# Mutational analysis of a minibinder against NADH dehydrogenase assembly factor 3

The starting design was a 63-residue minibinder modelled against NADH dehydrogenase [ubiquinone] 1 alpha subcomplex assembly factor 3 from Roseobacteraceae, possibly represented by a single domain. All structures were predicted, and every binding outcome was computed from them rather than measured.

Target sequence: MAREGQTMIGQGMQLNEVTFSEARPVDGYGPGFFRVGGVLHNGALLVTATRLSSWGGYEDSASLIALVGTVDVVFIGTGSEIAHIPTALRQKLEEAGLGVEVMNSPAACRTYNVLLSEGRRIALAVLPV

Starting binder sequence: NPPPPLPPGAWRVTVLFPLGGRYWRLTVDFRDEEEMRRFVRLMRRLRELSDDPGPNFGIRVER

Predicted structure:
């Protein structure tokens, strides 16, 4: 058992204060809206470390493809419940070189905030609950 | 400051949480899946007890 000496568990633990000075986490949501950096936004939203805009939903692949080279993965939030996204949308994004992860919008927001805090290059494209 | 690379075969749990008006990120690596799962269950229970109504308490597991 490696735990009797110096172990990976002891060396593999870090606690860091996180500052979102330029990047803005999603700090709330409710029916039809999101709060980002303390500001309310109605409707579907597209967020990155440096960008915040309305998202046109599943038919708006263009806004996501424009992020190629600036993000590696897009998290798509499907609203209050997990749902399938159109195959054509996923295919377009993956063919452009973007990773695609799909989950319900609350989970997408939480995952986005964790990854943003790590400095990861990610986007959140999210439908309201 | 990015965390060190995850060793092959390990699990990393990252918890983002608010405390004292600030955000904190706790990263813990596990070699044992059962210990990792117990930690995740504990963190989920802490989130349920939190009065934080939104995405401010995040838990992510990676391999």
């Amino acid at each position: 058992m490696a735990r009797e000496g110096q172990t990976m568990i002891g060396q593999g633990m870090q606690l860091n204060e996180v500052t979102f000075s330029e990047a803005r986490p999603v700090d709330g949501y409710g029916p039809g809206f999101f709060r980002v950096g303390g500001v309310l936004h109605n409707g579907a939203l597209l967020v990155t470390a440096t960008r915040l805009s309305s998202w046109g939903g599943y038919e708006d692949s263009a806004s996501l493809i424009a992020l190629v080279g600036t993000v590696d993965v897009v998290f798509i939030g499907t609203g209050s419940e997990i749902a399938h996204i159109p195959t054509a949308l996923r295919q377009k994004l993956e063919e452009a070189g973007l990773g695609v992860e799909v989950m319900n919008s609350p989970a997408a927001c939480r995952t986005y905030n964790v990854l943003l805090s790590e400095g990861r290059r990610i986007a959140l494209a999210v439908l309201p609950v | 400051n990015p965390p060190p690379p995850l060793p092959p075969g390990a699990w990393r749990v990252t918890v983002l949480f608010p405390l004292g008006g600030r955000y904190w990120r706790l990263t813990v690596d596990f070699r044992d899946e059962e210990e990792m799962r117990r930690f995740v269950r504990l963190m989920r229970r802490l989130r349920e007890l939190s009065d934080d109504p939104g995405p401010n308490f995040g838990i992510r597991v990676e391999r």

The binder's second strand paired with the target, with Y23, R25, T27 and D29 forming backbone hydrogen bonds to target V18, N16, Q14 and G12, respectively. Binder T14, L16, R25 and R60 met the target helix carrying N113, V114, S117 and E118, while a binder loop placed P55 against target residues 26–29, C109 and R110.

The starting design served as the first lead, and each mutant was built from and compared with the current lead. Residues below belong to the binder unless assigned to the target.

## 1. P55E

P55E left predicted binding about the same. The proline had nestled against target residues 26–29, C109 and R110, whereas the glutamate found no lasting partner. New hydrogen bonds from R25 to target S117 and from N56 to the target V26 backbone may have compensated. The starting design remained the lead.

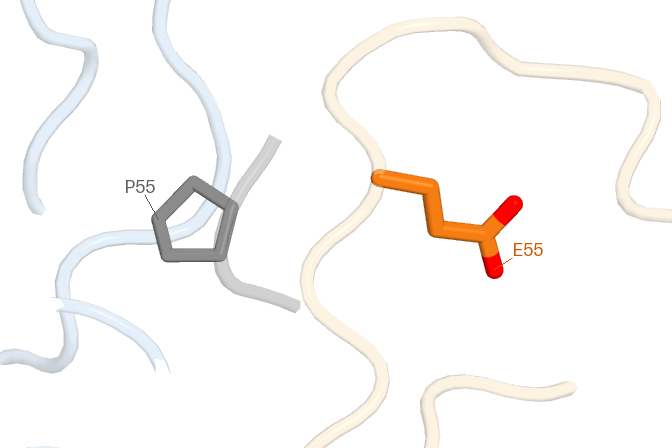
P55E with the old binder laid onto the new pose, the old side chain gray and the new orange; target residues, blue in these close-ups, are too distant to appear. The close-ups each come from a single predicted structure, whose polar contacts are dashed; the text follows the consensus of the predictions, so the two can differ.

## 2. G54A/P55E/F57L/I59V

With G54A/P55E/F57L/I59V, predicted binding was stronger, and this mutant became the current lead. E55 again gave up the proline's contacts, while A54 brushed target D27, G28 and R35, and the third-strand residues L57 and V59 only grazed the target helix. These faint contacts did not explain the gain. Since P55E alone was neutral, the other mutations probably contributed, though none was isolated.

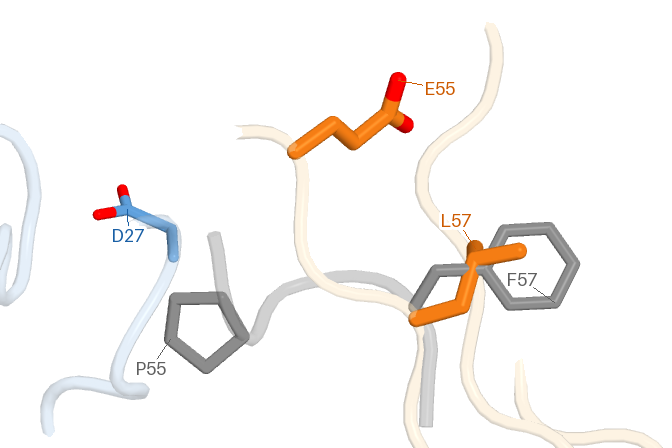
P55E and F57L near target D27, with the old binder laid onto the new pose.

## 3. T14I/L16Y/F17H/G58R

Predicted binding was far weaker for T14I/L16Y/F17H/G58R, which could not be placed reliably on the target. In the lead's first strand, T14 rested on target V114, and L16 lay against target V18, F20, N113 and S117. Tyrosine may have been too large there, and arginine at 58 would have brought bulk and positive charge toward target R110.

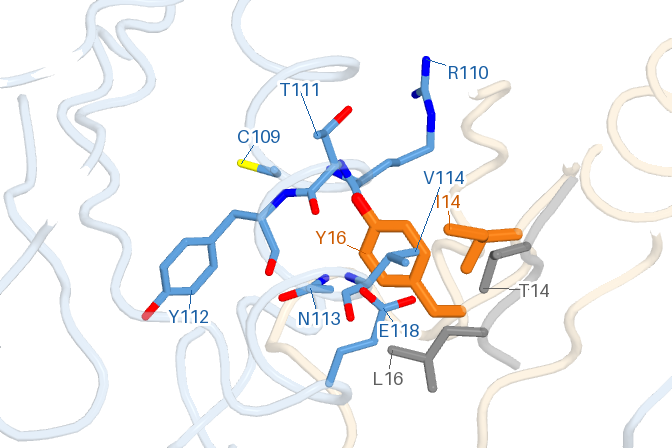
L16Y and T14I laid onto the lead's pose, beside target R110, N113, V114 and E118.

## 4. F17R/R25M/L26I/N56I

F17R/R25M/L26I/N56I also weakened predicted binding greatly, leaving the binding mode uncertain. R25 had hydrogen-bonded to both the side chain and backbone of target S117, a role methionine cannot fill. Its neighbour L26 had covered target M13 and L15, so a change of shape there may have added to the loss.

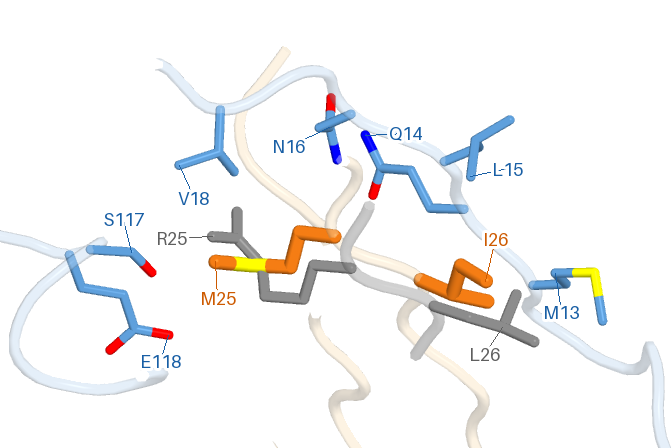
R25M and L26I with target M13, L15, N16, S117 and E118.

## 5. T14W/Y23L/W24R/R47Q

The mutant T14W/Y23L/W24R/R47Q had much weaker predicted binding and no dependable docked structure. It removed adjacent aromatics from the pairing strand: Y23 had covered target V18 and F20, and W24 had spanned target L15, N16 and E17. Losing these broad surfaces, or crowding target V114 with W14, could have outweighed any relief of the repulsion between R47 and target R110.

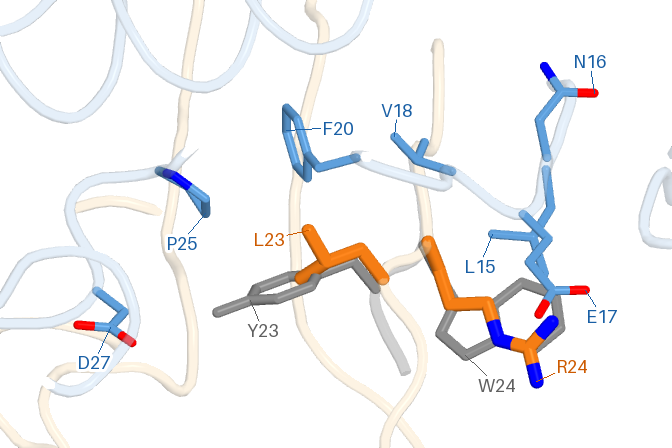
Y23L and W24R with target L15, N16, E17, V18 and F20.

## 6. Y23W

Y23W made no appreciable difference to predicted binding and was not retained. Tryptophan kept the backbone bond to target V18 and the contact with target F20, but its larger ring reached target P25 and D27 instead of resting on V18. L16 meanwhile shifted from target F20 to V114, suggesting an even exchange of contacts.

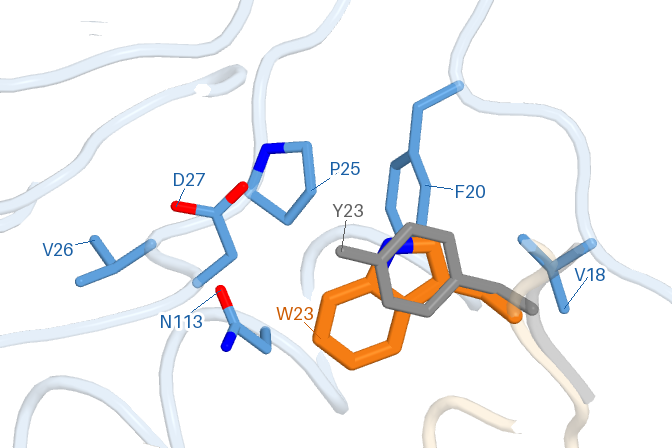
Y23W among target V18, F20, P25 and D27.

## 7. P2F

Predicted binding was essentially unchanged by P2F, so the lead stood. The proline in the N-terminal loop had no persistent target contact, and phenylalanine merely skimmed target Q14. The added hydrophobic surface apparently had little to bury itself against.

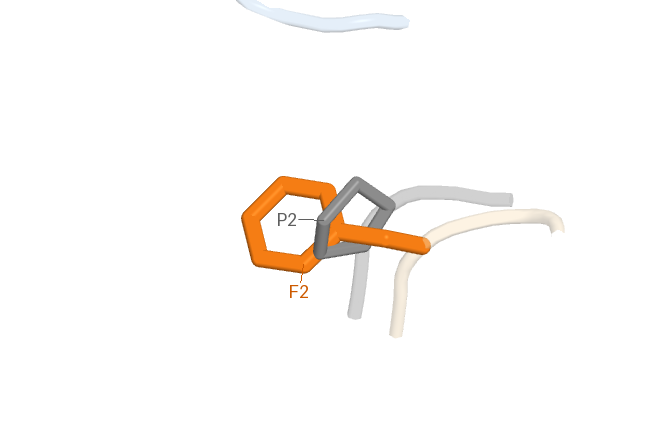
P2F, with no target residue near enough to be drawn.

## 8. P4K/L16K/Y23N/T27Y

P4K/L16K/Y23N/T27Y sharply weakened predicted binding, and no trustworthy complex emerged. L16 and Y23 had jointly covered the hydrophobic target residues V18 and F20, which a charged lysine and a small polar asparagine would be expected to shield poorly. T27Y also added bulk where the strand paired with target Q14, whereas P4 had been peripheral.

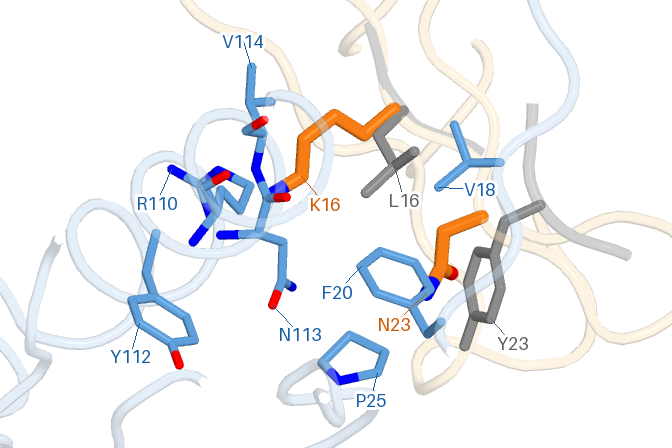
L16K and Y23N laid onto the lead's pose, near target V18, F20, N113 and V114.

## 9. N1K/R25E/A54Y/L57F

For N1K/R25E/A54Y/L57F, predicted binding was far weaker. E25 kept the backbone pairing with target N16 and one hydrogen bond to target S117, but lost the arginine's packing and its bond to the S117 backbone. It also set a negative charge beside target E118. This charge reversal was a plausible cause, although it was not isolated. Y54 gained a backbone bond to target Y29 and lay against target Y29, G30 and F33 without rescuing the mutant, while K1 and F57 made only glancing contacts.

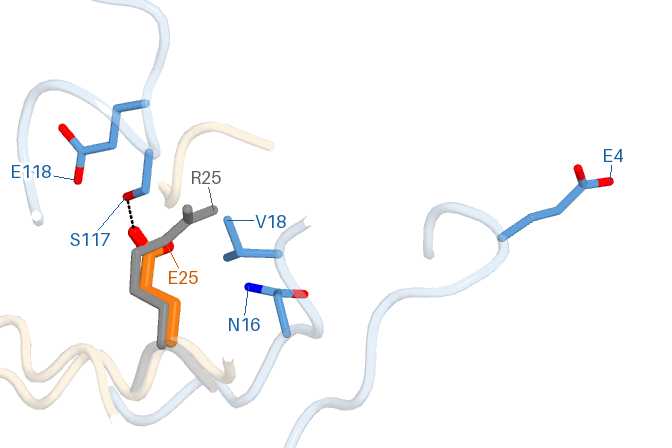
R25E beside target N16, V18, S117 and E118.

## 10. R25E/L26Y/E55R/N56G

A large drop in predicted binding followed R25E/L26Y/E55R/N56G, whose position on the target was left unresolved. Glutamate again replaced the arginine that had lain against target S117 and E118, and tyrosine may have fitted poorly where L26 met target M13 and L15. The loop residues E55 and N56 had offered little direct contact, making the strand mutations the likelier culprits.

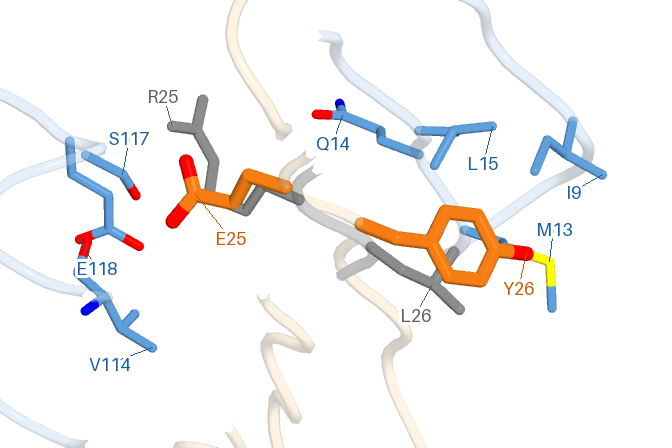
R25E and L26Y laid onto the lead's pose, with target M13, L15, S117 and E118.

## 11. R25H

R25H alone made predicted binding weaker. Histidine preserved the pairing with target N16, the packing on target V18 and S117, and a hydrogen bond to S117. It no longer reached target E118 or bonded to the S117 backbone, and L26 slipped off target L15. A new salt bridge between R60 and target E118 did not make up the difference. Arginine's length, charge and multiple hydrogen-bond donors therefore appeared to suit this site.

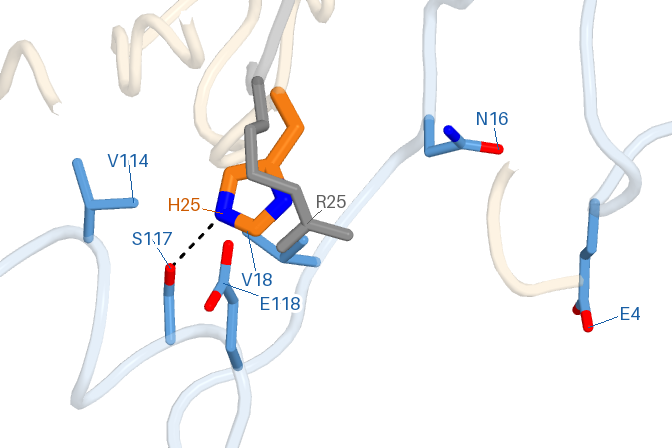
R25H with target N16, V18, S117 and E118.

## 12. P2N/Y23W/S50L/N56R

P2N/Y23W/S50L/N56R matched the current lead in predicted binding and did not replace it. W23 lay on target F20 and P25, and L16 again moved from target F20 to V114. N2 scarcely reached target Q14, and neither L50 nor R56 held a target contact. R60 formed a salt bridge with target E118, but the approach of the like-charged E62 may have offset it.

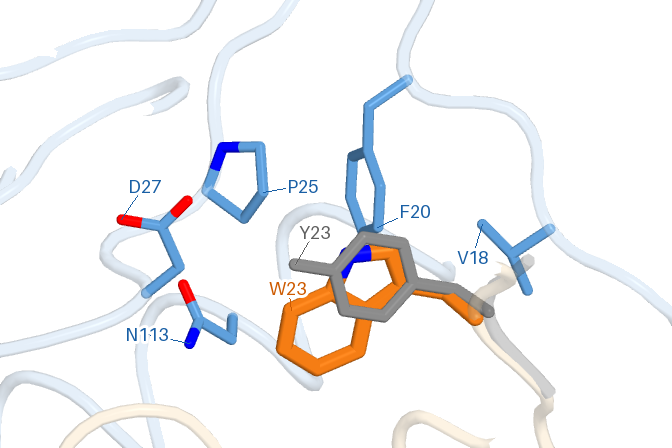
Y23W near target V18, F20, P25 and D27.

## 13. Y23W/P53T/E55A/V59I

Y23W/P53T/E55A/V59I strengthened predicted binding and became the current lead. Loop positions 53 and 55, previously without stable partners, now paired with the target: T53 formed a backbone hydrogen bond with target Y29, and A55 formed one with target D27 while resting on D27 and Y29. Unlike proline, threonine has a backbone NH to donate, and alanine removed a negative charge from the vicinity of target D27.

W23 covered target F20, P25 and D27, I59 lightly touched target V114, and R60 gained the salt bridge with target E118. Because Y23W had been neutral alone, the new loop pairing was the most likely explanation, though no single mutation could be credited.

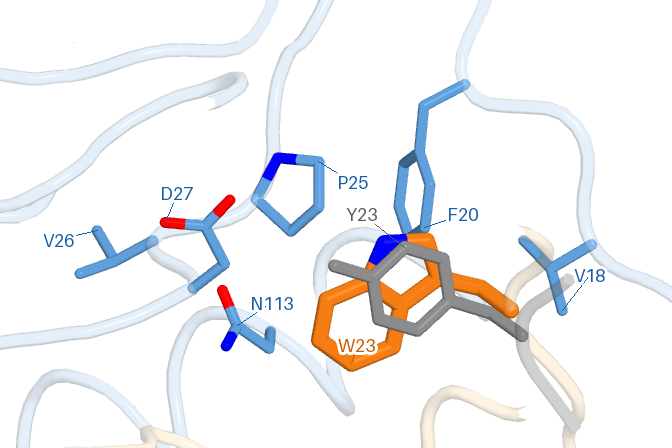
Y23W with target V18, F20, P25 and D27.

## 14. W23Y/R47Q/T53I/A55P

Predicted binding became weaker with W23Y/R47Q/T53I/A55P. I53 retained the backbone bond to target Y29, and Q47 still lay against target R110, now without charge repulsion. Y23 lost the contact with target D27. P55 regained its extensive packing on target residues 26–29, C109 and R110, but lacked the backbone bond to D27. With position 53 paired, that bond may have been worth more than the extra packing.

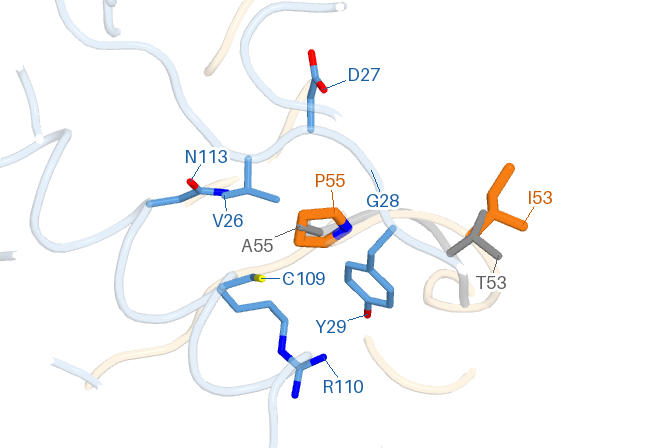
A55P and T53I with target D27, G28, Y29, C109 and R110.

## 15. R22Y/W23Q/F30Q/A54E

R22Y/W23Q/F30Q/A54E gave weaker predicted binding than the current lead. Y22 still touched target E17 but could not form the arginine's salt bridge, and Q23 kept target F20 while losing P25 and D27. E54 gained a salt bridge with target R35 as the loop rearranged, with A55 no longer resting on target D27. The losses on the strand may have exceeded the gains in the loop. Position 30 had no lasting target contact in either form, although an effect on the binder's fold could not be excluded.

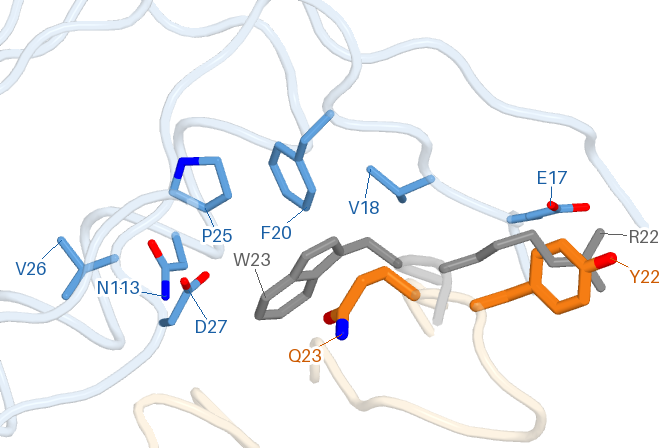
W23Q and R22Y with target E17, F20, P25 and D27.

## 16. L16F/W23V/V28T/A55H

With L16F/W23V/V28T/A55H, predicted binding was much weaker and the docking was unreliable. Phenylalanine may have crowded the site that L16 occupied against target N113, V114 and S117, while valine was probably too short to replace W23 over target F20 and P25. V28T brought a hydroxyl toward the hydrophobic target M13, and A55H enlarged a residue lying close against target D27 and Y29.

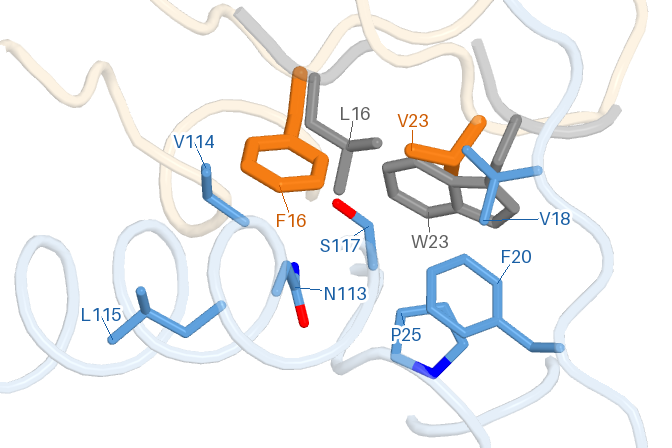
W23V and L16F laid onto the lead's pose, near target F20, P25, N113, V114 and S117.

## 17. D52P

D52P produced stronger predicted binding and was carried forward as the current lead. Aspartate and proline alike only brushed target Y29, but the backbone of nearby A54 gained a hydrogen bond to that residue. The benefit thus seemed indirect, with proline's restricted backbone perhaps holding the loop in a shape suited to pairing.

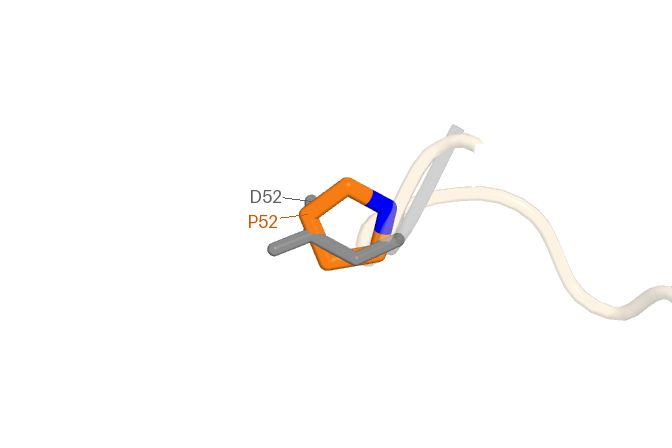
D52P, with no target residue close enough to be shown.

## 18. G58L

Predicted binding was far weaker after G58L. The third-strand glycine had hardly touched target R110 and V114, whereas leucine pressed against target R110, T111 and V114. In exchange, T14 lost both its packing on target V114 and its hydrogen bond to target E118, and L16 left target S117. The added side chain apparently wedged the binder's sheet away from the target helix, an interpretation also consistent with the earlier mutant containing G58R.

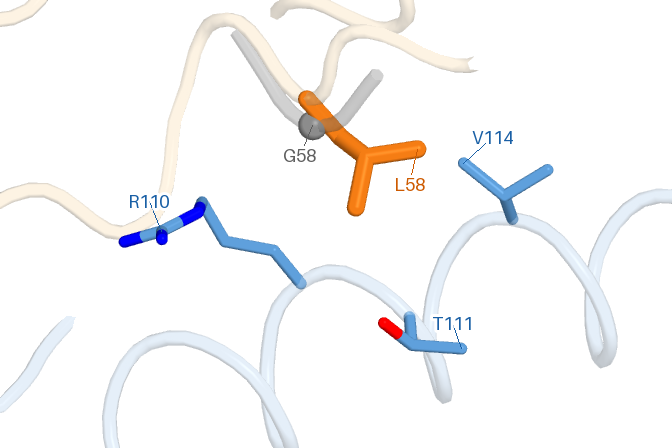
G58L against target R110, T111 and V114.

## 19. W24N/R25I/T53L/A54F

W24N/R25I/T53L/A54F severely weakened predicted binding, and no credible arrangement on the target was found. Asparagine would cover little of the surface that W24 spanned on target L15, N16 and E17, and isoleucine could not reproduce the side-chain hydrogen bonds from R25 to target S117. The larger residues at 53 and 54 might also have disturbed the loop's bonds to target Y29.

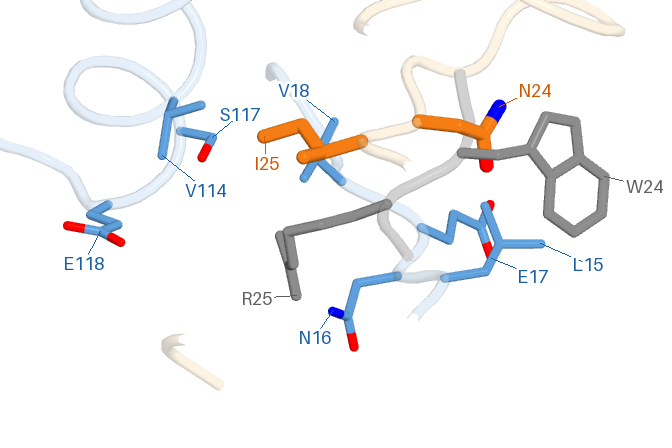
W24N and R25I with target L15, N16, E17, S117 and E118.

## The best design and the target's preferences

The best design was the lead established by D52P. It differed from the start by Y23W/D52P/P53T/G54A/P55A/F57L, position 59 having returned to isoleucine. Its predicted binding was far stronger than that of the starting design, and its interface was modelled with confidence.

Final binder sequence: NPPPPLPPGAWRVTVLFPLGGRWWRLTVDFRDEEEMRRFVRLMRRLRELSDPTAANLGIRVER

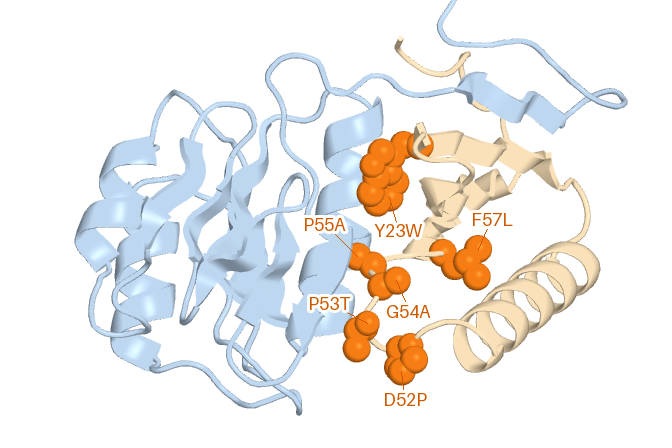
The final complex, with the target in pale blue, the binder in pale orange and the side chains that differ from the start as orange spheres.

The predictions favored a binder that paired its backbone with two stretches of the target: residues 23–29 with target G12–V18, and residues 53–55 with target D27–Y29. On the strand, they favored arginine at 25 beside target S117 and E118, and tyrosine or tryptophan at 23 over target F20. The best design also kept R22 opposite target E17, W24 across target L15–E17, and the hydrophobic L26 and V28 against target M13, although these were only varied in combination. In the loop, the preferred arrangement was proline at 52 followed by small residues with free backbone NH groups at 53–55.

Against the target helix, the predictions favored glycine at 58, which appeared to leave room for T14 and L16 to reach target V114, while R60 supplied a salt bridge to target E118. They argued most directly against bulk at 58 and replacement of R25. Evidence from combined mutations also disfavored aromatic or charged residues at 16, loss of the rings at 23 and 24, and proline at 55 once the loop had paired.